Engineer: The target is the Bacteriophage lambda Replication protein O N-terminal domain-containing protein from Paenibacillus.

Target sequence: MMESDKNLEFPNEVVDFLGKRIPKEMIDVFTVIWNYRKDGINWTELTKTVGDRYKVEKALLVLETIGFVSVESTINKREKKYIPDETRGLQLAKFIRSQKEQPASEEPGYQE

Starting minibinder: NRVRRYLRFVRRALRRVKREMAKKKPDKETKELLRFILILLKKYLRYLEKKMPGQLSKEQKKEIKDMIKEIKKLLQ

The predicted pose of the binder on its target:
């Protein structure tokens, strides 16, 4: 079952449409998970970093269900770690980066 | 068989949302999930019909349309 979803990507226009509709607070939760993608992040550290258990709970429901975040268990199954999906998580991360680089990149932040 | 994998993914997502709805009253986030699934179905159907004609069987088109109807009903 998991193998059939492993490298399933969305069409770019779907990612663009979904990314524009996902609330900013859920994008912020995804960004934290993205920043910890090398090792994954557990529930405790994720909620501490975000600062709001309710926001994390809601964001995880959305992000996992539509496939941008995956859950892995540790070897002993005592801890769950959240990571971005290898394919679809990268698609969302690229979308987020494209939105950040557009708004301020051409403004003269160095105004003299 | 990318279409088959995509439809299985979407079916699983819809099943998860329906389980959440059975546990408690649908909230704003649950309704947004239904809308996201609807987007996946509609945009992917349009993408396949336009960019890859012939990739959808009659049975697959019917399944997509049935899921769209179900989601719209659940959103009421």
């Amino acid at each position: 079952m998991m193998e059939s979803d492993k490298n399933l990507e969305f069409p770019n226009e779907v990612v663009d449409f979904l990314g524009k509709r996902i609330p900013k607070e859920m994008i912020d939760v995804f960004t934290v998970i993205w920043n910890y993608r090398k090792d994954g992040i557990n529930w405790t550290e994720l909620t501490k970093t975000v600062g709001d258990r309710y926001k994390v709970e809601k964001a995880l429901l959305v992000l996992e269900t539509i496939g941008f975040v995956s859950v892995e268990s540790t070897i002993n199954k005592r801890e769950k770690k959240y990571i971005p999906d290898e394919t679809r998580g990268l698609q969302l991360a690229k979308f987020i980066r494209s939105q950040k680089e557009q708004p301020a990149s051409e403004e003269p932040g160095y105004q003299e | 068989n990318r279409v088959r994998r995509y439809l299985r993914f979407v079916r699983r997502a819809l099943r998860r949302v329906k389980r959440e709805m059975a546990k408690k009253k649908p909230d704003k986030e649950t309704k947004e999930l239904l809308r996201f699934i609807l987007i996946l179905l509609k945009k992917y159907l349009r993408y396949l019909e336009k960019k890859m004609p012939g990739q959808l069987s009659k049975e697959q088109k019917k399944e997509i349309k049935d899921m769209i109807k179900e989601i719209k009903k659940l959103l009421q």

Analyst: All structures and rankings here come from computed predictions, not from measurements of binding.

Engineer: How does the binder fare with R to N at position 5, R to H at position 12 and K to Y at position 43?

Analyst: That mutant ranks far worse, so the start remains the working design. In binder helix 1, R5 hydrogen-bonds to the backbone of target S4, and R12 forms a salt bridge with target D5. In helix 2, K43 lies against target V14 and F17. The mutant cannot be placed reliably on the target, so its contacts are unknown, and no single swap can take the blame.

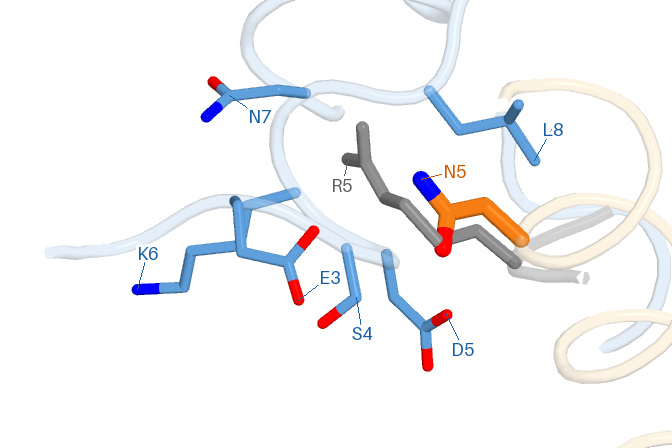
R to N at position 5 near target S4, D5 and K6, with the old side chain gray, the new one orange and target residues blue. Only one of the repeated predictions is pictured each time, with dashes for its possible hydrogen bonds; the discussion ignores those that don't recur across predictions.

Engineer: What about N to S at position 1, V to I at position 10 and L to F at position 40?

Analyst: It ranks better, and all three swaps enter the working design. Binder positions 1 and 10 make no consistent target contact before or after. In helix 2, L40 sits against target F10, V14 and L18; F40 keeps those and reaches target I66, while binder F9 loses target L8. The larger ring plausibly fills this hydrophobic patch more fully, though its effect is not isolated.

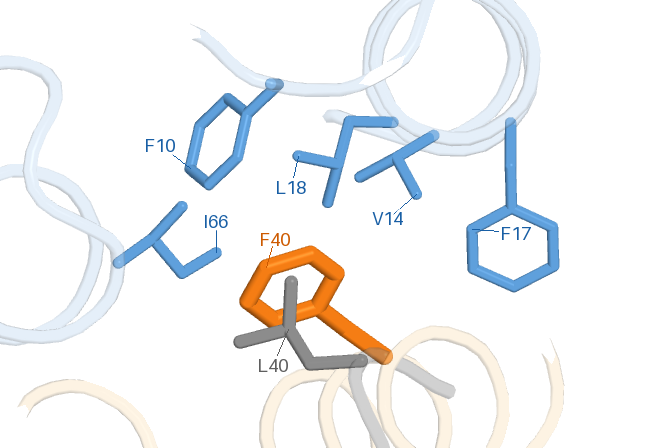
L to F at position 40 among target F10, V14, L18 and I66, with the old binder laid onto the new pose.

Engineer: And R to K at position 12, in helix 1?

Analyst: The ranking is about level, and R12 stays. Lysine keeps the positive charge but only grazes target D5, where arginine makes a salt bridge. That suggests the bridge contributes little.

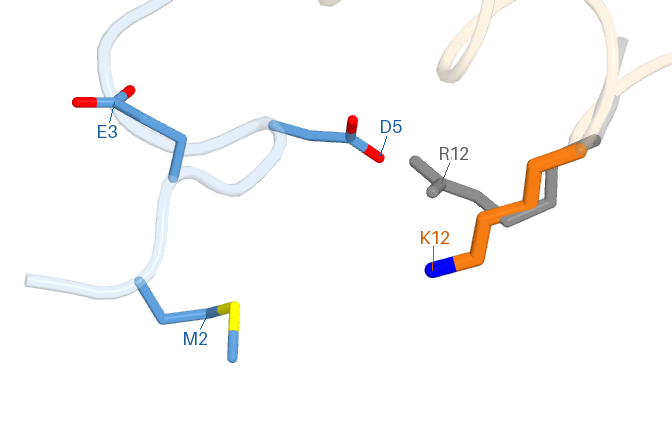
R to K at position 12 beside target M2, E3 and D5.

Engineer: Suppose we combine R to A at position 5, D to E at position 27 and E to Q at position 29.

Analyst: The combination ranks worse and is dropped. Binder R5 hydrogen-bonds to the backbone of target S4 and K6 and leans on L8, whereas alanine only brushes target D5 and L8. In the binder's loop, E27 keeps the bonds D27 makes to target Y54 and K58. In helix 2, Q29 removes a negative charge near target E25, which should be harmless. Losing R5 is the likeliest cause, but that is an inference.

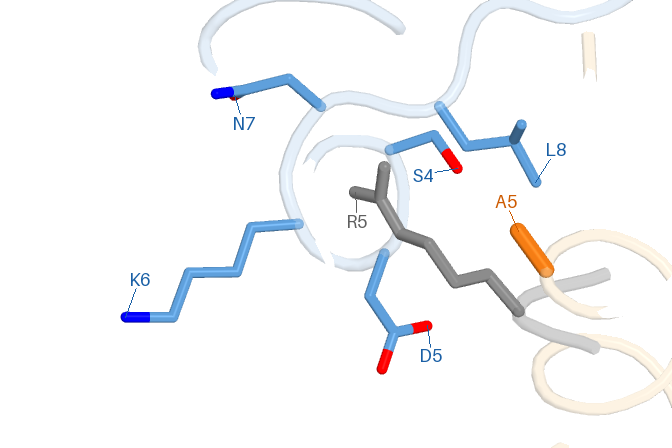
R to A at position 5 near target S4, D5, K6 and L8.

Engineer: What does L to K at position 34 do, in helix 2?

Analyst: It ranks worse, so L34 remains. The leucine has only a glancing contact with target L61, and lysine has no lasting one, so the contacts explain little. A charge here may disturb the binder's own hydrophobic packing.

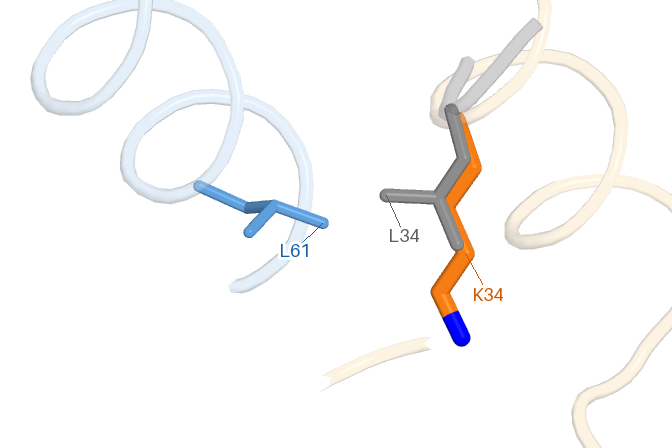
L to K at position 34 with target L61.

Engineer: How about R to K at position 2, early in helix 1?

Analyst: There is no real change in rank, and the swap is not kept. Both side chains form a salt bridge with target E9. Binder Y6 gains contact with target P11, without evident benefit.

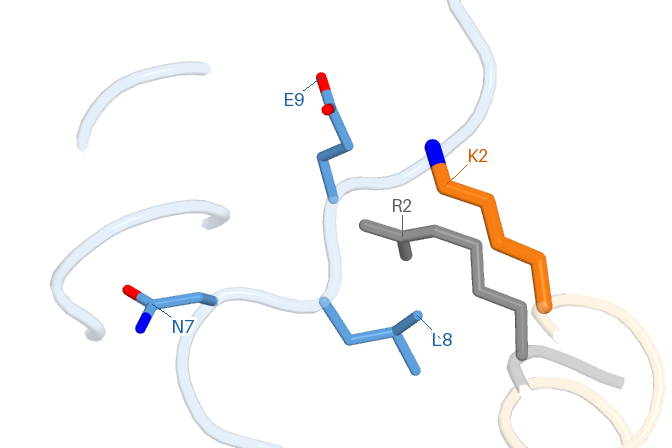
R to K at position 2 beside target N7, L8 and E9.

Engineer: And Y to F at position 44, in helix 2?

Analyst: This mutant ranks better and becomes the working design. Either ring rests on target F10, P11 and V14. Phenylalanine lacks the hydroxyl, which is probably costly to bury among such nonpolar neighbours. Elsewhere, binder Y6 gains target P11 and binder E29 gains target Y54, while binder F9 loses target G67 and binder F40 loses target F10, so some resettling may also contribute.

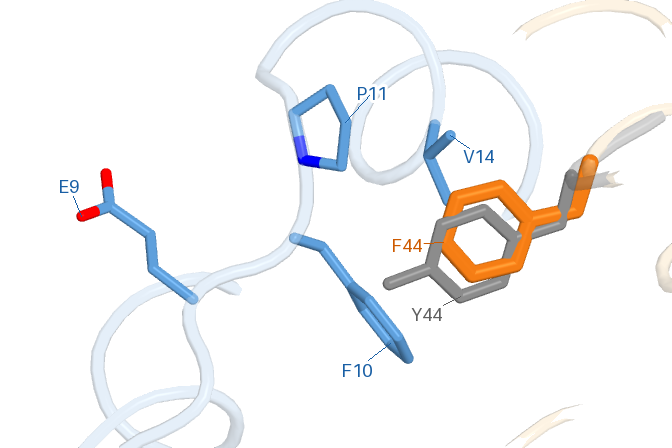
Y to F at position 44 against target F10, P11 and V14.

Engineer: What happens in helix 1 with R to G at position 2, F to M at position 9 and E to D at position 20?

Analyst: The result ranks far worse, and none is carried forward. In the working design, F9 nestles against target F10 and I66, E20 lies along target L61, and R2 skims target L8 and E9. The mutant has no trustworthy predicted pose. Losing the ring could leave a hydrophobic gap, and glycine and aspartate both suit helices poorly, but these effects cannot be separated.

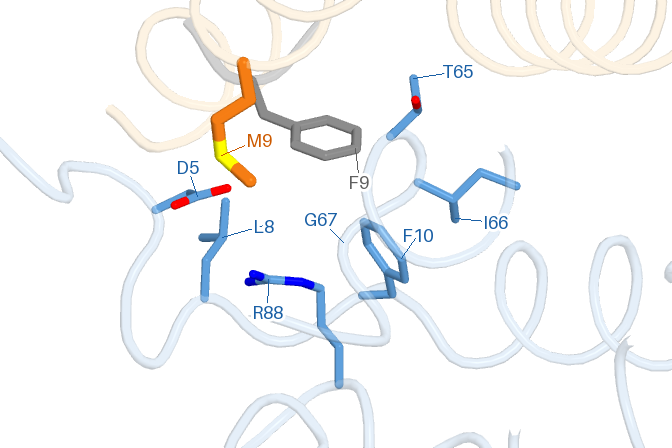
F to M at position 9 near target L8, F10 and I66, with the mutant laid onto the earlier design's pose.

Engineer: What about R to Y at position 2, alone?

Analyst: It ranks about the same, so R2 stays. Tyrosine gives up arginine's faint contacts with target L8 and E9 and finds no steady replacement. Those contacts appear dispensable.

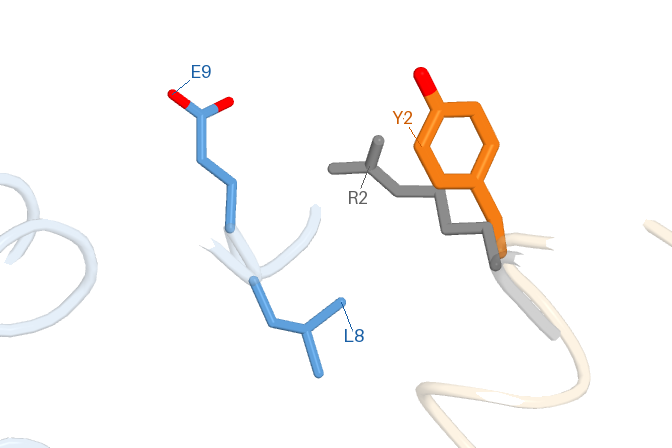
R to Y at position 2 with target L8 and E9.

Engineer: And V to H at position 17, further along helix 1?

Analyst: That ranks far worse and is discarded. Binder V17 only just reaches target T65, yet with histidine the prediction finds no dependable placement. So small a contact does not explain the loss. Perhaps a larger, polar ring does not fit where the binder's helices meet each other and the target.

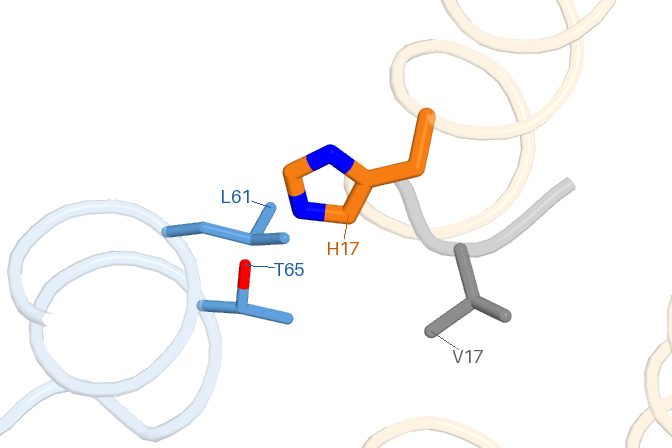
V to H at position 17 near target L61 and T65, with the mutant laid onto the earlier design's pose.

Engineer: How does R to L at position 2 compare?

Analyst: It is roughly a tie, leaving the working design unchanged. Leucine lightly touches target L8 and no longer reaches E9, while binder R8 gains a hydrogen bond to target S4. With lysine, tyrosine and leucine all tolerated, position 2 seems peripheral.

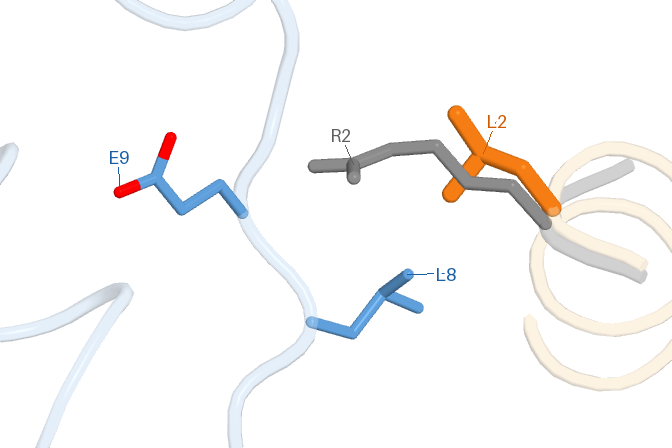
R to L at position 2 beside target L8 and E9.

Engineer: What if D to E at position 27 comes by itself?

Analyst: The rank holds about steady, and D27 is retained. Both acids hydrogen-bond to target Y54 and form a salt bridge with target K58; the longer glutamate also leans on Y54. Helix 2 gains some hydrophobic contacts and loses others. This points to position 5 or 29 in the earlier mutant containing this swap, although the working design has since changed.

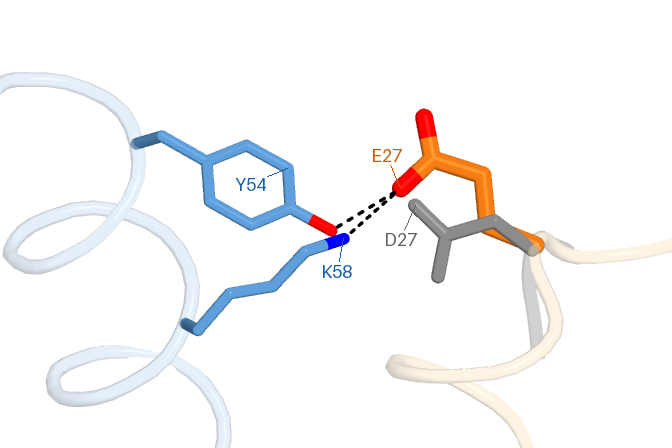
D to E at position 27 with target Y54 and K58.

Engineer: What comes of Y to V at position 6, in helix 1?

Analyst: The mutant ranks far worse, so Y6 stays. Tyrosine lies across target L8 and P11 and hydrogen-bonds to the backbone of target E9. Valine keeps only L8, and the whole pose shifts: binder E20 leaves target L61, and binder D27 loses target Y54 and K58. A short, branched side chain seems unable to hold the binder in position.

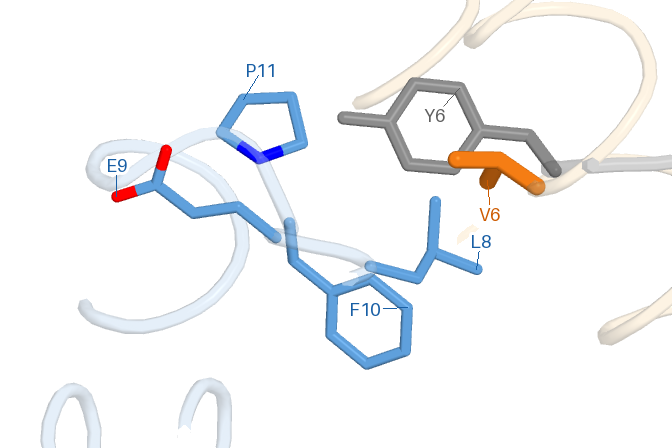
Y to V at position 6 near target L8, E9, F10 and P11.

Engineer: And F to R at position 36, in helix 2?

Analyst: It ranks much the same and is not adopted. Binder F36 sits against target R21 and I22, while arginine merely brushes R21. Meanwhile binder Y6, F9 and I37 gain contacts with target F10, G67 and I66, respectively. Those may compensate, or the site may be exposed enough to accept a charge.

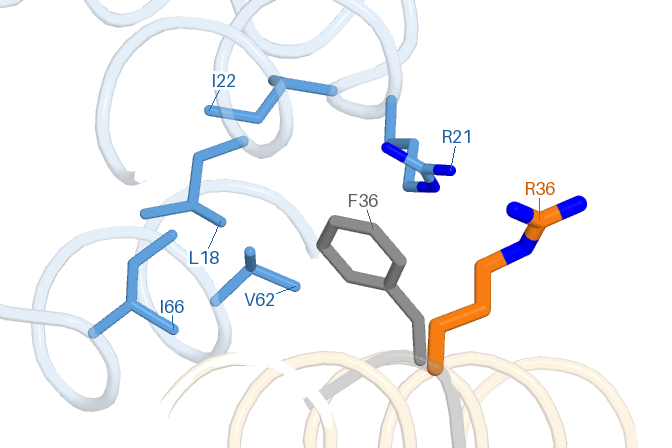
F to R at position 36 near target L18, R21 and I22.

Engineer: How about Y to F at position 6?

Analyst: The ranking is essentially unchanged, and tyrosine remains. Phenylalanine loses the hydrogen bond to target E9 but still covers target L8 and P11. Set beside the valine mutant, this suggests that the ring matters much more than its hydroxyl.

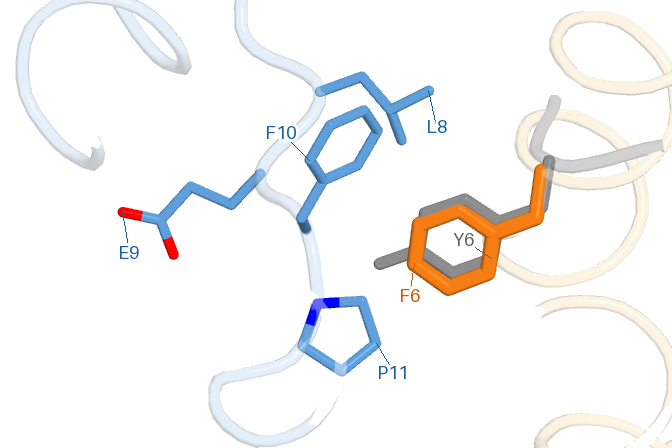
Y to F at position 6 against target L8, E9, F10 and P11.

Engineer: What does M to F at position 21 do, in helix 1?

Analyst: It ranks better, and F21 joins the working design. Neither side chain makes sustained contact with the target, so the effect looks indirect. Binder Y6 gains target F10 and binder F36 gains target L18 and V62, while binder L34 loses target L61 and binder F40 loses target F17. The ring may adjust how the two helices sit together, though the contacts do not establish that.

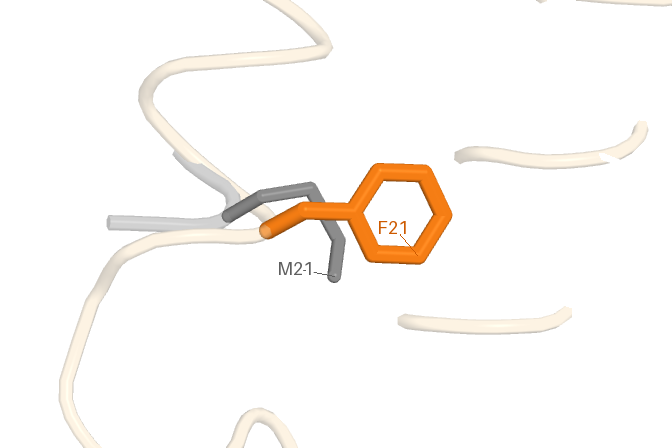
M to F at position 21, with no target residue close enough to be drawn.

Engineer: And R to N at position 16, in the same helix?

Analyst: The two rank about equally, so R16 is kept. Arginine lies against target T65, which the shorter asparagine scarcely reaches. That contact apparently adds little.

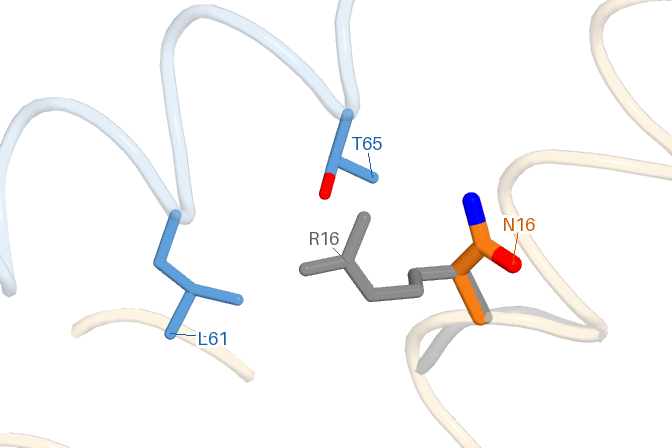
R to N at position 16 beside target L61 and T65.

Engineer: Which design is best overall?

Analyst: The working design, which ranks far better than the start and has a confidently predicted interface. It carries N to S at position 1, V to I at position 10, M to F at position 21, L to F at position 40 and Y to F at position 44.

Final sequence: SRVRRYLRFIRRALRRVKREFAKKKPDKETKELLRFILIFLKKFLRYLEKKMPGQLSKEQKKEIKDMIKEIKKLLQ

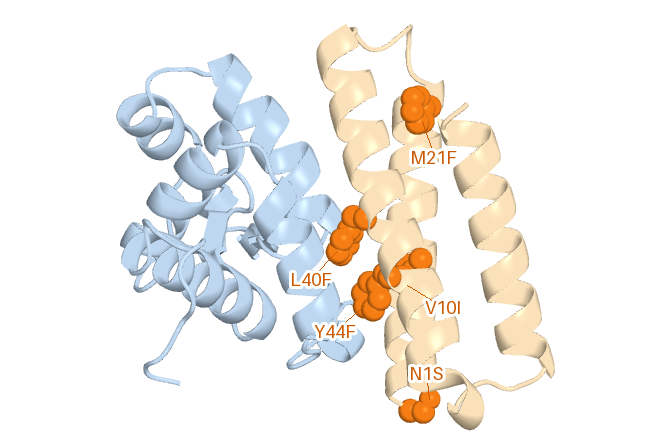
The whole final complex, with the target pale blue, the binder pale orange and side chains that differ from the start as orange spheres.

Engineer: So what does this target want from a binder?

Analyst: The predictions favor aromatic rings over the hydrophobic surface formed by target L8, F10, P11, V14, L18 and I66. On the binder, that means tyrosine or phenylalanine at position 6, and phenylalanine over tyrosine at 44. Binder F9 and F40 cover the same surface, though each is varied only alongside other swaps. Binder L33 and I37 extend the nonpolar contact around target V62 but are untested. Away from the interface, phenylalanine is favored over methionine at binder position 21.

Around this core, binder R5 bonds to the target backbone and seems worth keeping, and either acid at 27 pairs with target K58. Binder positions 2, 12, 16 and 36 tolerate the single swaps tried. The predictions argue against shrinking position 6 to valine, or replacing the nonpolar V17 with histidine or L34 with lysine, even though those two binder residues hardly meet the target.